A Minibinder on the Tyrosine-Rich Helix of a SWIM-Type Domain Protein

The surface covered here is one face of a helix rich in tyrosine, with part of a second helix beside it. It belongs to a SWIM-type domain-containing protein from Cytophagales, and the sequence shown may be only one domain of it. SWIM domains are typically zinc-binding modules. The binder is a 70-residue minibinder. All structures and all changes in binding described here were computed; none was measured.

Target sequence: MLPFPNFEQVIDTKILSAGYRYYAYQHIIEITLKDIGEWVAKVKGSQIYDVEIKLGNGYVEYFKCDCADGSLGEVCKHVVAVLYHIRESQMQTREDFAAFNTEVQTMLKDIPKEDMEAFMVSFASQNKNFREKLMAEFGE
Starting binder sequence: VPSKKELLKLFKFLKRRLRRRIKRNPKKKRKYKKLMRRARILDKYLRGFEVDEEDRKEIFKRAMAILKQI

Co-folded model of the target and the binder:
Amino acid sequence: MLPFPNFEQVIDTKILSAGYRYYAYQHIIEITLKDIGEWVAKVKGSQIYDVEIKLGNGYVEYFKCDCADGSLGEVCKHVVAVLYHIRESQMQTREDFAAFNTEVQTMLKDIPKEDMEAFMVSFASQNKNFREKLMAEFGE
Amino acid sequence: VPSKKELLKLFKFLKRRLRRRIKRNPKKKRKYKKLMRRARILDKYLRGFEVDEEDRKEIFKRAMAILKQI
């Protein structure tokens, strides 16, 4: 079972090195978030391999690669390359959100309560998704 | 073929120049941030793994390709 983000703890060093090299040399030619916690990728090696990753509960719940090693159910360098990409992408996203949240909090400190309320009511009248989330969070 | 030490100096220079370009060029900020990420990934590979002469050649080639886009 591969922990995530700490998958290096249980993977052979030679596989980790080859996987990081594939990641660093941009062998991942396509990667898409298919669903929450589910990625599909194409990784170029001797041919183009299809990689699938499902993350959840602090580990890799499912991984697949159609290369020779992956067809045997083994963790391969192609899967490792994709895991490195996902980890970096999630770290970058968290950093971006943290910076954005700090900026928003600073801006909001100076807004009068009545102005904030007027904005939220106005936006809720224009945006169904926001209105529904507002009622779900505070309406009960 | 550059040594590991020479490559580490090159990445220090490259990252410093990219930081300056990001600060000075708001319209190209996304481009330079992508190049910075590529440089940091290669630097981490060089620092975190055993890297032979062939890898040093490839890393150097990719570092120079980034520099040409600055």

In the starting model, the binder's helix 2, helix 3 and the loop between them met the target. From helix 2, Ile41 packed on the target's Tyr20, Tyr23 and Ala24, and its backbone hydrogen-bonded to Tyr20. Leu42 lay against Ala24 and Tyr25. Tyr45 covered Tyr20, Arg21 and Tyr25, with a hydrogen bond to Arg21. Lys44 touched Tyr20 but sat near the like-charged Arg87. In the loop, Phe49 packed on Leu16, Ser17 and Tyr20. From helix 3, Asp55 hydrogen-bonded to Tyr25, Glu58 packed on that same tyrosine, and the Arg62 side chain both packed on it and hydrogen-bonded to its backbone.

Every mutation below is in the binder. Each trial was compared with the working design, meaning the best so far, which at first was the starting design.

Trial 1. The mutations were Arg38 to Gln in helix 2 and Phe49 to Leu in the loop. Their consequence for complex formation with the target was a large predicted loss, so the working design stayed as it was. Arg38 had made only marginal contact with the target's Gln26, while Phe49 had packed on Leu16, Ser17 and Tyr20. The variant had no reliable predicted placement. Leucine lacks phenylalanine's aromatic ring, which may have mattered, though the pair was not separated.

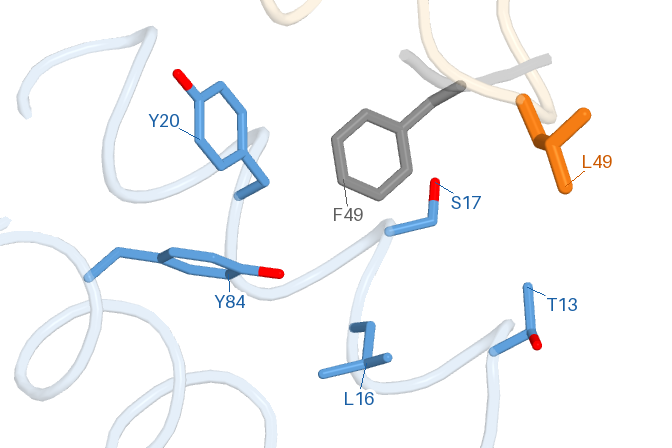
Phe49 to Leu laid onto the earlier design's pose, near the target's Leu16, Ser17 and Tyr20, with the old side chain gray, the new one orange and the target blue. Each close-up shows one of several predicted models, with close polar atoms joined by dashes; some don't hold up in repeat predictions, and the text doesn't count them.

Trial 2. Lys44 to Glu in helix 2 was joined by Arg62 to Thr in helix 3. Were the binder to take on both, the predicted result would be a large loss of binding; neither was kept. Lys44 had packed on Tyr20 near Arg87, and Arg62 had held Tyr25 by packing and by a hydrogen bond to its backbone. No trustworthy pose remained. Threonine is shorter and uncharged, so it probably could not replace Arg62, but the share of each mutation is unknown.

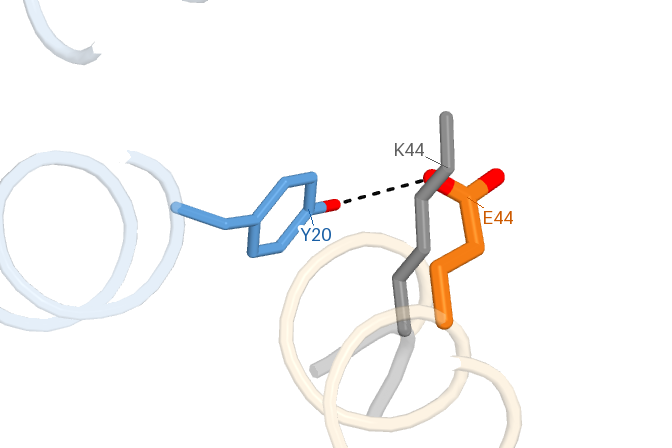
Lys44 to Glu, with the target's Tyr20.

Trial 3. Four mutations came together: Arg37 to Pro, Arg38 to Met and Lys44 to Arg in helix 2, and Phe49 to Tyr in the loop. The set was worth a look because it was predicted to impair binding severely, and the working design was unchanged. Arg37 and Arg38 had only grazed the target's Gln92 and Gln26; Lys44 and Phe49 had the contacts already described. The model could not place this variant with confidence. Proline tends to disrupt helices, so Pro37 is a plausible cause, not a proven one.

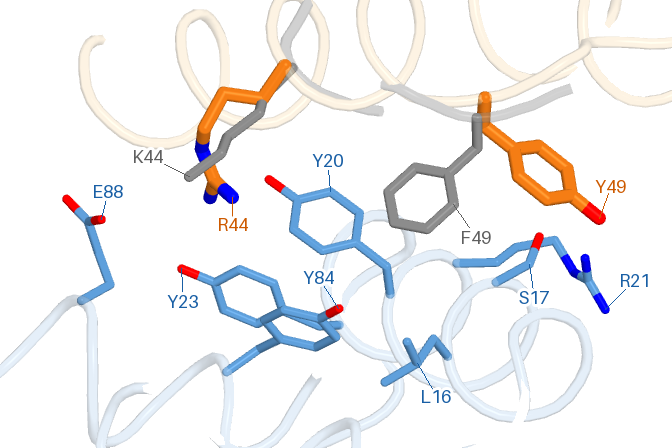
Phe49 to Tyr and Lys44 to Arg laid onto the earlier design's pose, near the target's Ser17, Tyr20 and Glu88.

Trial 4. Lys44 to Arg appeared again, this time with only Glu50 to Asp in the loop. The consequence was strengthened binding, by prediction, and both mutations were carried into the working design. Arg44 formed a salt bridge with the target's Glu88, where Lys44 had packed on Tyr20. Position 50 had no steady target contact before or after. Elsewhere, Ile59 of helix 3 now packed on Tyr25. The new pairing of opposite charges is a likely contributor, although the two mutations were not tested apart.

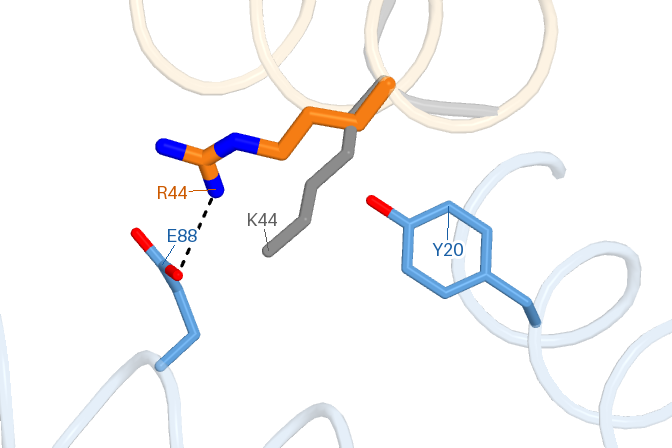
Lys44 to Arg, with the target's Tyr20 and Glu88.

Trial 5. The mutations were Arg38 to His in helix 2, with Asp55 to Phe, Ile59 to Asn and Arg62 to Phe in helix 3. A quick pass suggested that they would hurt binding badly, and none was kept. In the working design, the Arg38 side chain now hydrogen-bonded to the backbone of Ala24 and packed on Gln26, and Arg62 had added a hydrogen bond to Gln26. The variant was modelled in a different pose: His38 lay against the target's Phe100, Glu103 and Val104, Phe55 against Phe97, and Phe62 against Val104 and Met107, while Asn59 had no steady contact. The added hydrophobic side chains may have favored this other surface.

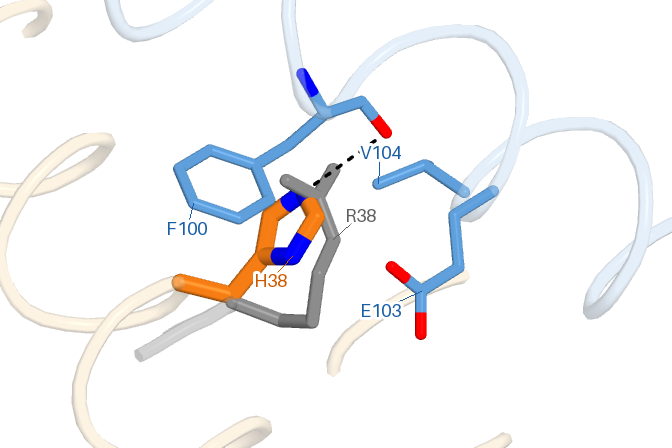
Arg38 to His in the new pose, with the old binder laid onto it, near the target's Phe100, Glu103 and Val104.

Trial 6. Arg38 to Lys and Tyr45 to Asp in helix 2 were combined with Ile59 to Glu and Arg62 to Glu in helix 3. Affinity was predicted to stand far below that of the working design, which was retained. Tyr45 had packed on Tyr20, Arg21 and Tyr25, and Ile59 on Tyr25; Arg38 and Arg62 had supplied hydrogen bonds. No dependable arrangement was found for the variant. Acidic side chains are poor substitutes for hydrophobic packing, which may explain part of the loss.

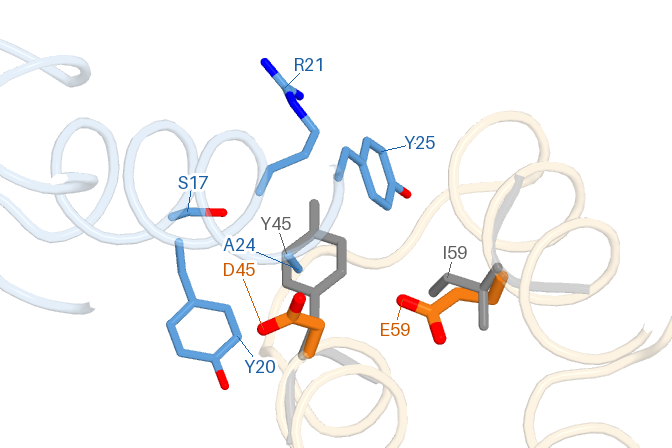
Tyr45 to Asp and Ile59 to Glu laid onto the earlier design's pose, near the target's Tyr20, Arg21 and Tyr25.

Trial 7. This set held Arg38 to Phe and Tyr45 to Glu in helix 2, and Glu58 to Trp and Ile59 to Trp in helix 3. Its consequence for complex formation was a large predicted loss, and the working design stood. Tyr45 had covered three target residues, Glu58 and Ile59 had both packed on Tyr25, and Arg38 had bonded to the Ala24 backbone. The predicted complex lost its definition. Glu45 gives up an aromatic ring amid the target's tyrosines, a possible reason among four changes.

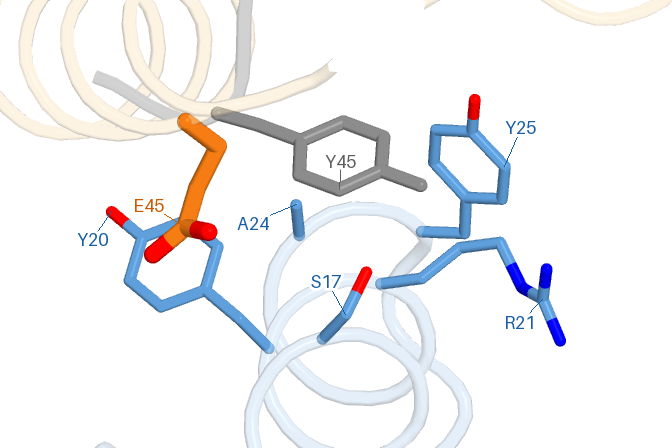
Tyr45 to Glu laid onto the earlier design's pose, near the target's Tyr20, Arg21 and Tyr25.

Trial 8. Phe49 to Arg in the loop came with Glu58 to Tyr, Ile59 to Leu and Arg62 to Glu in helix 3. Were the binder to take on all four, the predicted result would be a large loss of binding, so none was adopted. Phe49 now packed on Ser17 and Tyr20, while the three helix 3 residues all met Tyr25. The variant's position on the target was left uncertain. Putting a charge where a hydrophobic ring had packed is one likely cost.

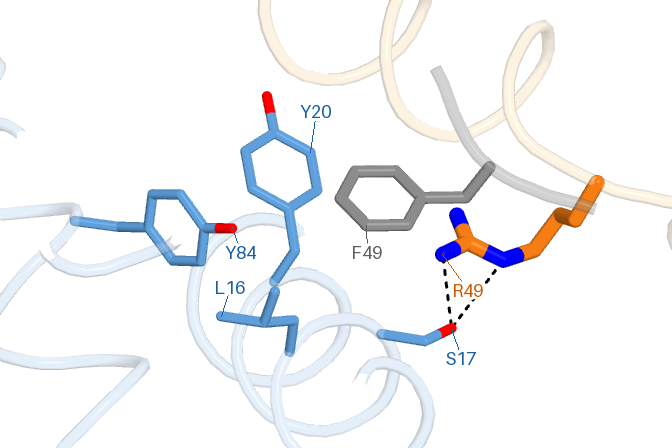
Phe49 to Arg, with the target's Leu16, Ser17, Tyr20 and Tyr84.

Trial 9. The mutations were Ile41 to Leu and Arg44 to Val in helix 2, Phe49 to Tyr in the loop, and Glu58 to Thr in helix 3. The set was worth a look because it was predicted to impair binding greatly, and it was set aside. Ile41 had packed on Tyr20, Tyr23 and Ala24, Arg44 had paired with Glu88, Phe49 had covered Ser17 and Tyr20, and Glu58 had touched Tyr25. No confident model of the complex emerged. Uncharged valine cannot form the salt bridge to Glu88, which may have contributed.

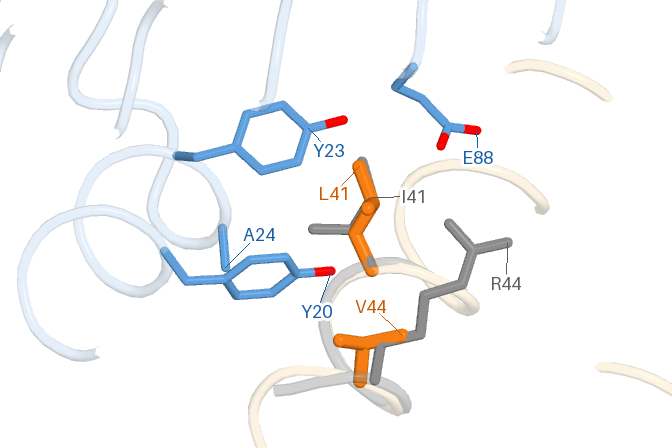
Ile41 to Leu and Arg44 to Val laid onto the earlier design's pose, near the target's Tyr20, Tyr23, Ala24 and Glu88.

Trial 10. Leu42 to Val in helix 2 was grouped with Asp55 to Pro, Glu58 to Arg and Arg62 to Asn in helix 3. The predicted consequence was severely weakened binding, and the working design did not change. Leu42 had packed on Ala24 and Tyr25; the other three had all engaged Tyr25, Asp55 by a hydrogen bond. The variant could not be placed reliably. Proline's side chain cannot supply Asp55's hydrogen bond, a probable but unisolated cost.

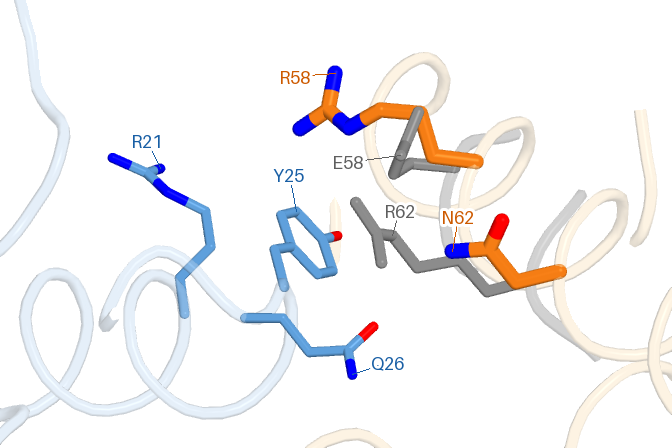
Arg62 to Asn and Glu58 to Arg laid onto the earlier design's pose, near the target's Arg21, Tyr25 and Gln26.

Trial 11. Arg38 to Pro in helix 2 was paired with Arg62 to Lys in helix 3. A quick pass suggested serious harm to binding, and both were dropped. The two arginines had hydrogen-bonded to the backbones of Ala24 and Tyr25 respectively, and both had reached Gln26. The prediction offered no dependable pose. Lysine keeps the positive charge of Arg62, so proline's tendency to break helices is the likelier problem, though this remains an inference.

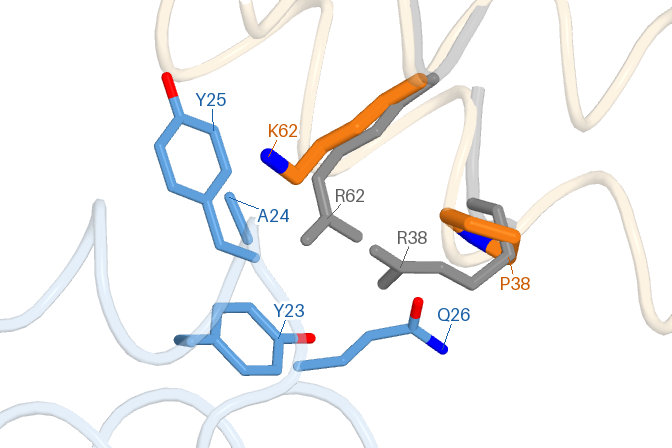
Arg62 to Lys and Arg38 to Pro laid onto the earlier design's pose, near the target's Ala24, Tyr25 and Gln26.

Trial 12. Ile41 to Thr in helix 2 was tested with Phe49 to Asn in the loop. Affinity was predicted to stand far below that of the working design, which was kept. Ile41 had packed on Tyr20, Tyr23 and Ala24, and Phe49 on Ser17 and Tyr20. The binder no longer had a convincing place on the target. Both mutations put a polar side chain where a hydrophobic one had packed, which probably weakened the contact around Tyr20.

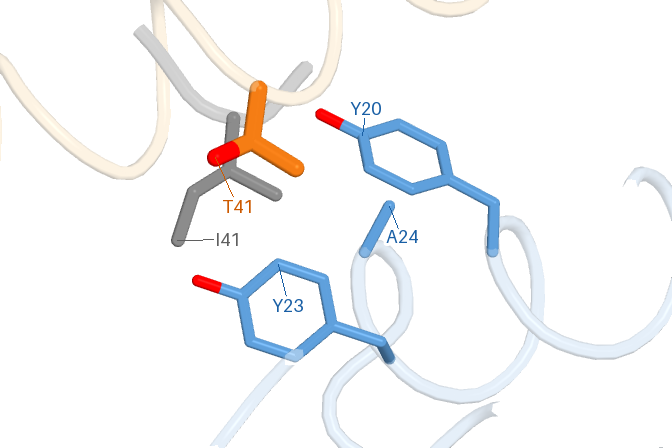
Ile41 to Thr, with the target's Tyr20, Tyr23 and Ala24.

Trial 13. Arg44 to Asn in helix 2 and Phe49 to Tyr in the loop joined Glu58 to Leu and Ile59 to Val in helix 3. Their consequence for complex formation was a large predicted loss, and none was carried forward. Arg44 had paired with Glu88, Phe49 had packed on Ser17 and Tyr20, and Glu58 and Ile59 had lain on Tyr25. The modelled interface was not trustworthy. Neutral asparagine cannot keep the salt bridge, but the other three changes may matter as much.

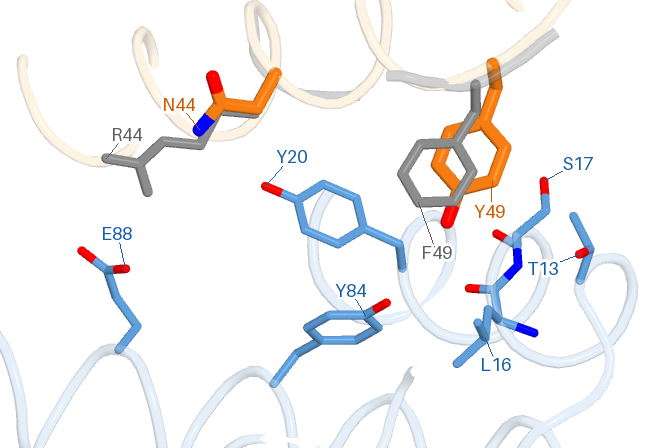
Phe49 to Tyr and Arg44 to Asn laid onto the earlier design's pose, near the target's Ser17, Tyr20 and Glu88.

Trial 14. The four mutations were Ile41 to Val in helix 2, and Asp55 to Leu, Ile59 to Ser and Arg62 to Ala in helix 3. Were the binder to take them on, the predicted result would be a large loss of binding; the working design remained. Ile41 had met Tyr20, Tyr23 and Ala24, while the other three had gathered around Tyr25. No firm pose was predicted. Leucine and alanine have no polar side-chain groups to replace the hydrogen bonds of Asp55 and Arg62, a likely part of the cost.

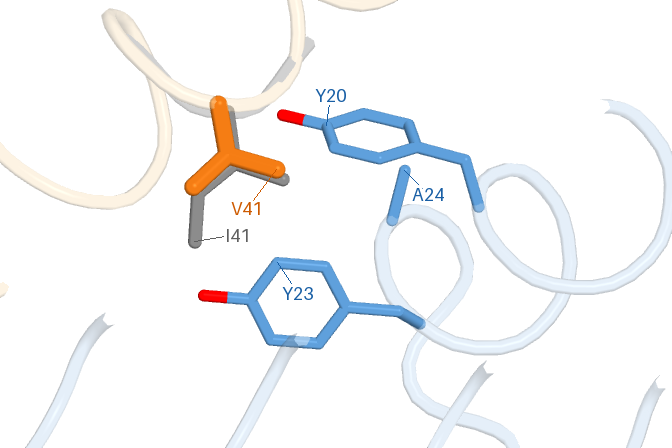
Ile41 to Val laid onto the earlier design's pose, near the target's Tyr20, Tyr23 and Ala24.

Trial 15. Arg38 to Leu in helix 2 accompanied Asp55 to Thr, Glu58 to Ala and Arg62 to Ser in helix 3. The set was worth a look because it was predicted to impair binding heavily, and it was not retained. Arg38 had bonded to the Ala24 backbone, and the three helix 3 residues had all engaged Tyr25. The variant's docking was unresolved. All four replacements are smaller and uncharged, which may have stripped too much from this edge at once.

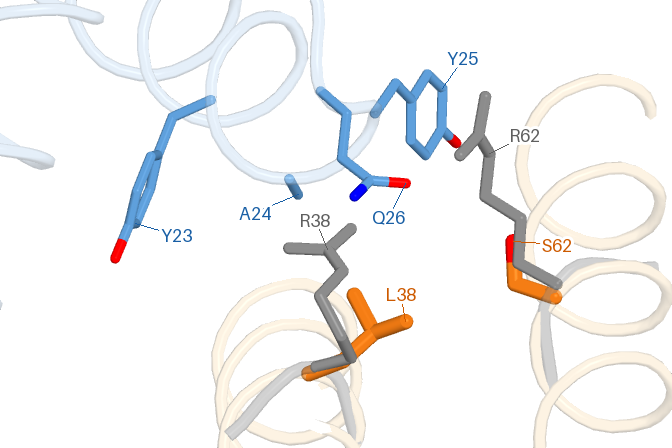
Arg62 to Ser and Arg38 to Leu laid onto the earlier design's pose, near the target's Ala24, Tyr25 and Gln26.

Trial 16. Two helix 2 mutations were made, Arg38 to Asn and Arg44 to Ala. The predicted consequence was greatly weakened binding, and the working design was left alone. Arg38 had reached the Ala24 backbone and Gln26, and Arg44 had paired with Glu88. The complex could not be modelled with confidence. Both positive charges were lost, so the salt bridge could not form, but the trial does not show which arginine mattered more.

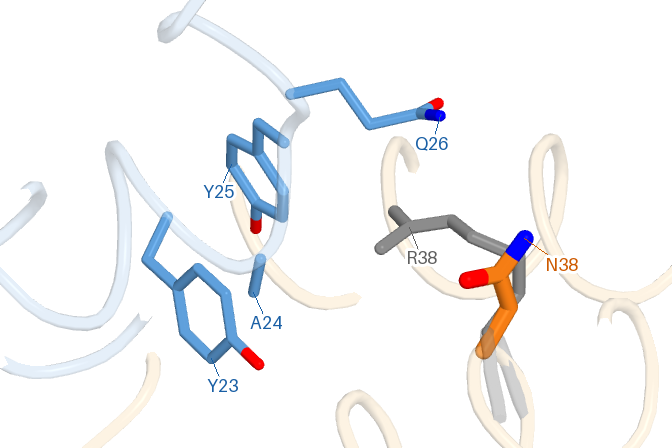
Arg38 to Asn laid onto the earlier design's pose, near the target's Tyr23, Ala24, Tyr25 and Gln26.

Trial 17. Arg38 to Asp, Arg44 to Gln and Tyr45 to Val in helix 2 were combined with Glu58 to His in helix 3. A quick pass suggested that binding would suffer badly, and nothing was carried over. The set replaced Arg38's hydrogen bond, Arg44's salt bridge, Tyr45's packing on Tyr20, Arg21 and Tyr25, and Glu58's contact with Tyr25. No credible placement followed. Valine is smaller than tyrosine and not aromatic, one plausible source of the loss.

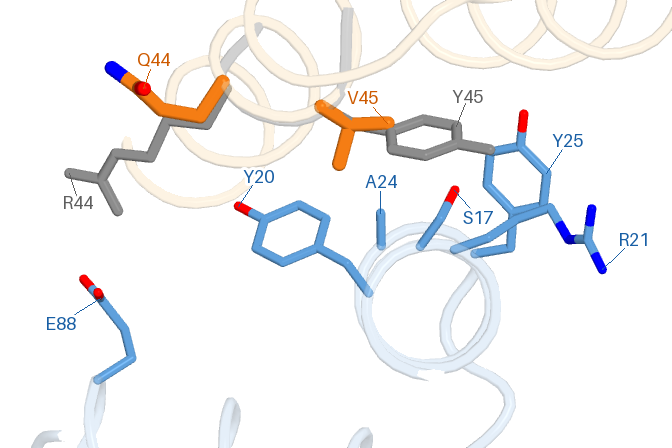
Tyr45 to Val and Arg44 to Gln laid onto the earlier design's pose, near the target's Tyr20, Arg21, Tyr25 and Glu88.

Trial 18. Arg38 to Phe and Tyr45 to Phe were made together in helix 2. Affinity was predicted to stand far below that of the working design, which was kept. Arg38 had hydrogen-bonded to the Ala24 backbone and packed on Gln26; Tyr45 had packed on Tyr20, Arg21 and Tyr25. The variant had no well-defined pose. Phe45 keeps the ring, whereas Phe38 loses both charge and hydrogen bonding, so position 38 is the stronger suspect, without proof.

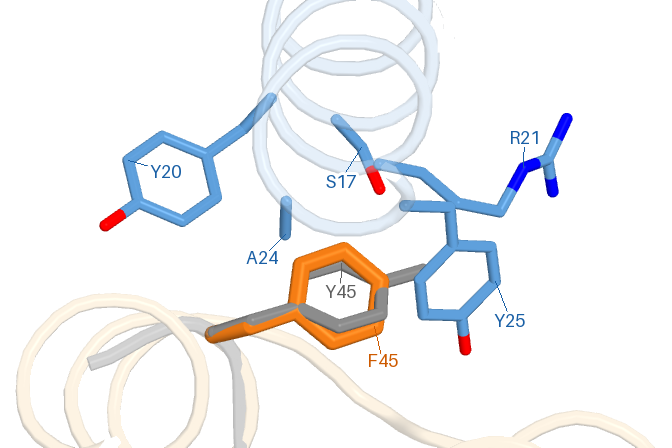
Tyr45 to Phe laid onto the earlier design's pose, near the target's Tyr20, Arg21 and Tyr25.

Trial 19. Tyr45 to Phe returned with Arg40 to Lys and Gly48 to Asn, all in helix 2, and Leu67 to Lys in helix 3. Their consequence for complex formation was a predicted gain, and all four entered the working design. Phe45 packed on the same Tyr20, Arg21 and Tyr25 as before. Positions 40, 48 and 67 had no steady target contact in either version. Elsewhere, Asp55 gained a salt bridge with Arg21. That pairing may have helped, but the contacts do not show which mutation brought it about.

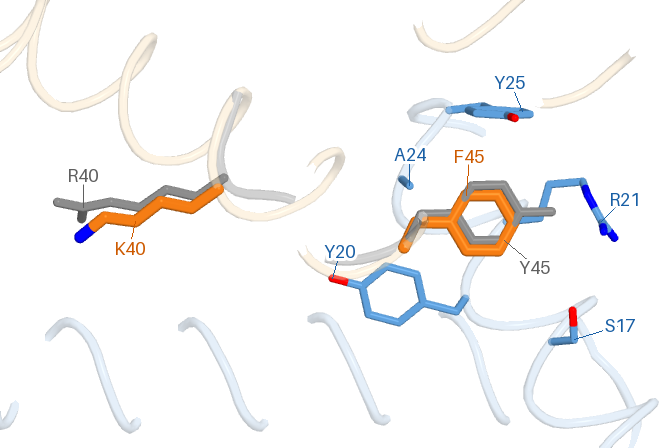
Tyr45 to Phe and Arg40 to Lys, with the target's Tyr20, Arg21 and Tyr25.

The design from Trial 19 was the best overall, with a large predicted gain over the start. It carries Arg40 to Lys, Lys44 to Arg, Tyr45 to Phe, Gly48 to Asn, Glu50 to Asp and Leu67 to Lys.

Final binder sequence: VPSKKELLKLFKFLKRRLRRRIKRNPKKKRKYKKLMRRAKILDRFLRNFDVDEEDRKEIFKRAMAIKKQI

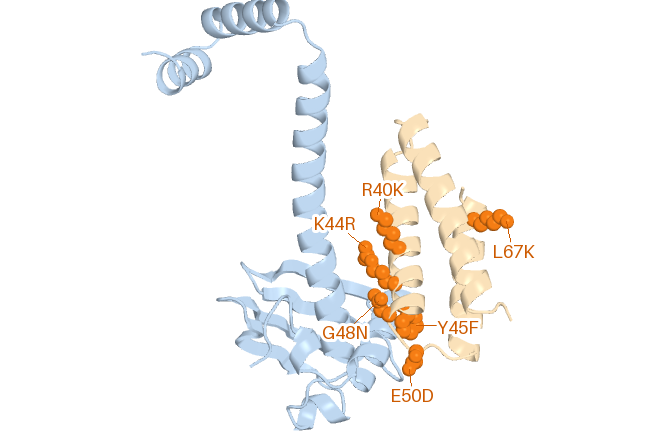
The whole final complex, with the target pale blue, the binder pale orange and the side chains that differ from the start shown as orange spheres.

What this target wants from a binder, as far as the predictions go, is a hydrophobic core with charged partners around it. The core is built on the target's Tyr20 and Tyr25. The predictions favor isoleucine at 41, leucine at 42, an aromatic residue at 45 and phenylalanine at 49. Phenylalanine at 45 was accepted in one set and lost in another, so its neighbors matter. Tyrosine at 49 fell only in company, and even the close replacements at 41 and 42 were never tested alone.

Around that core, the predictions favor arginine at 44 facing Glu88, aspartate at 55 for Tyr25 and Arg21, and arginine at 62 for Tyr25 and Gln26. Glutamate at 58 is best left to pack on Tyr25, since every replacement tried there belonged to a losing set. Arg38 and Ile59 also failed to tolerate change in any set tried, yet neither is among the main contacts of the final model, so their roles are less certain.

What the predictions advise against is proline within helix 2, polar or acidic residues in the hydrophobic core, and removing several of the charged contacts at once. These cautions come from combined mutations, and single changes would be needed to confirm them.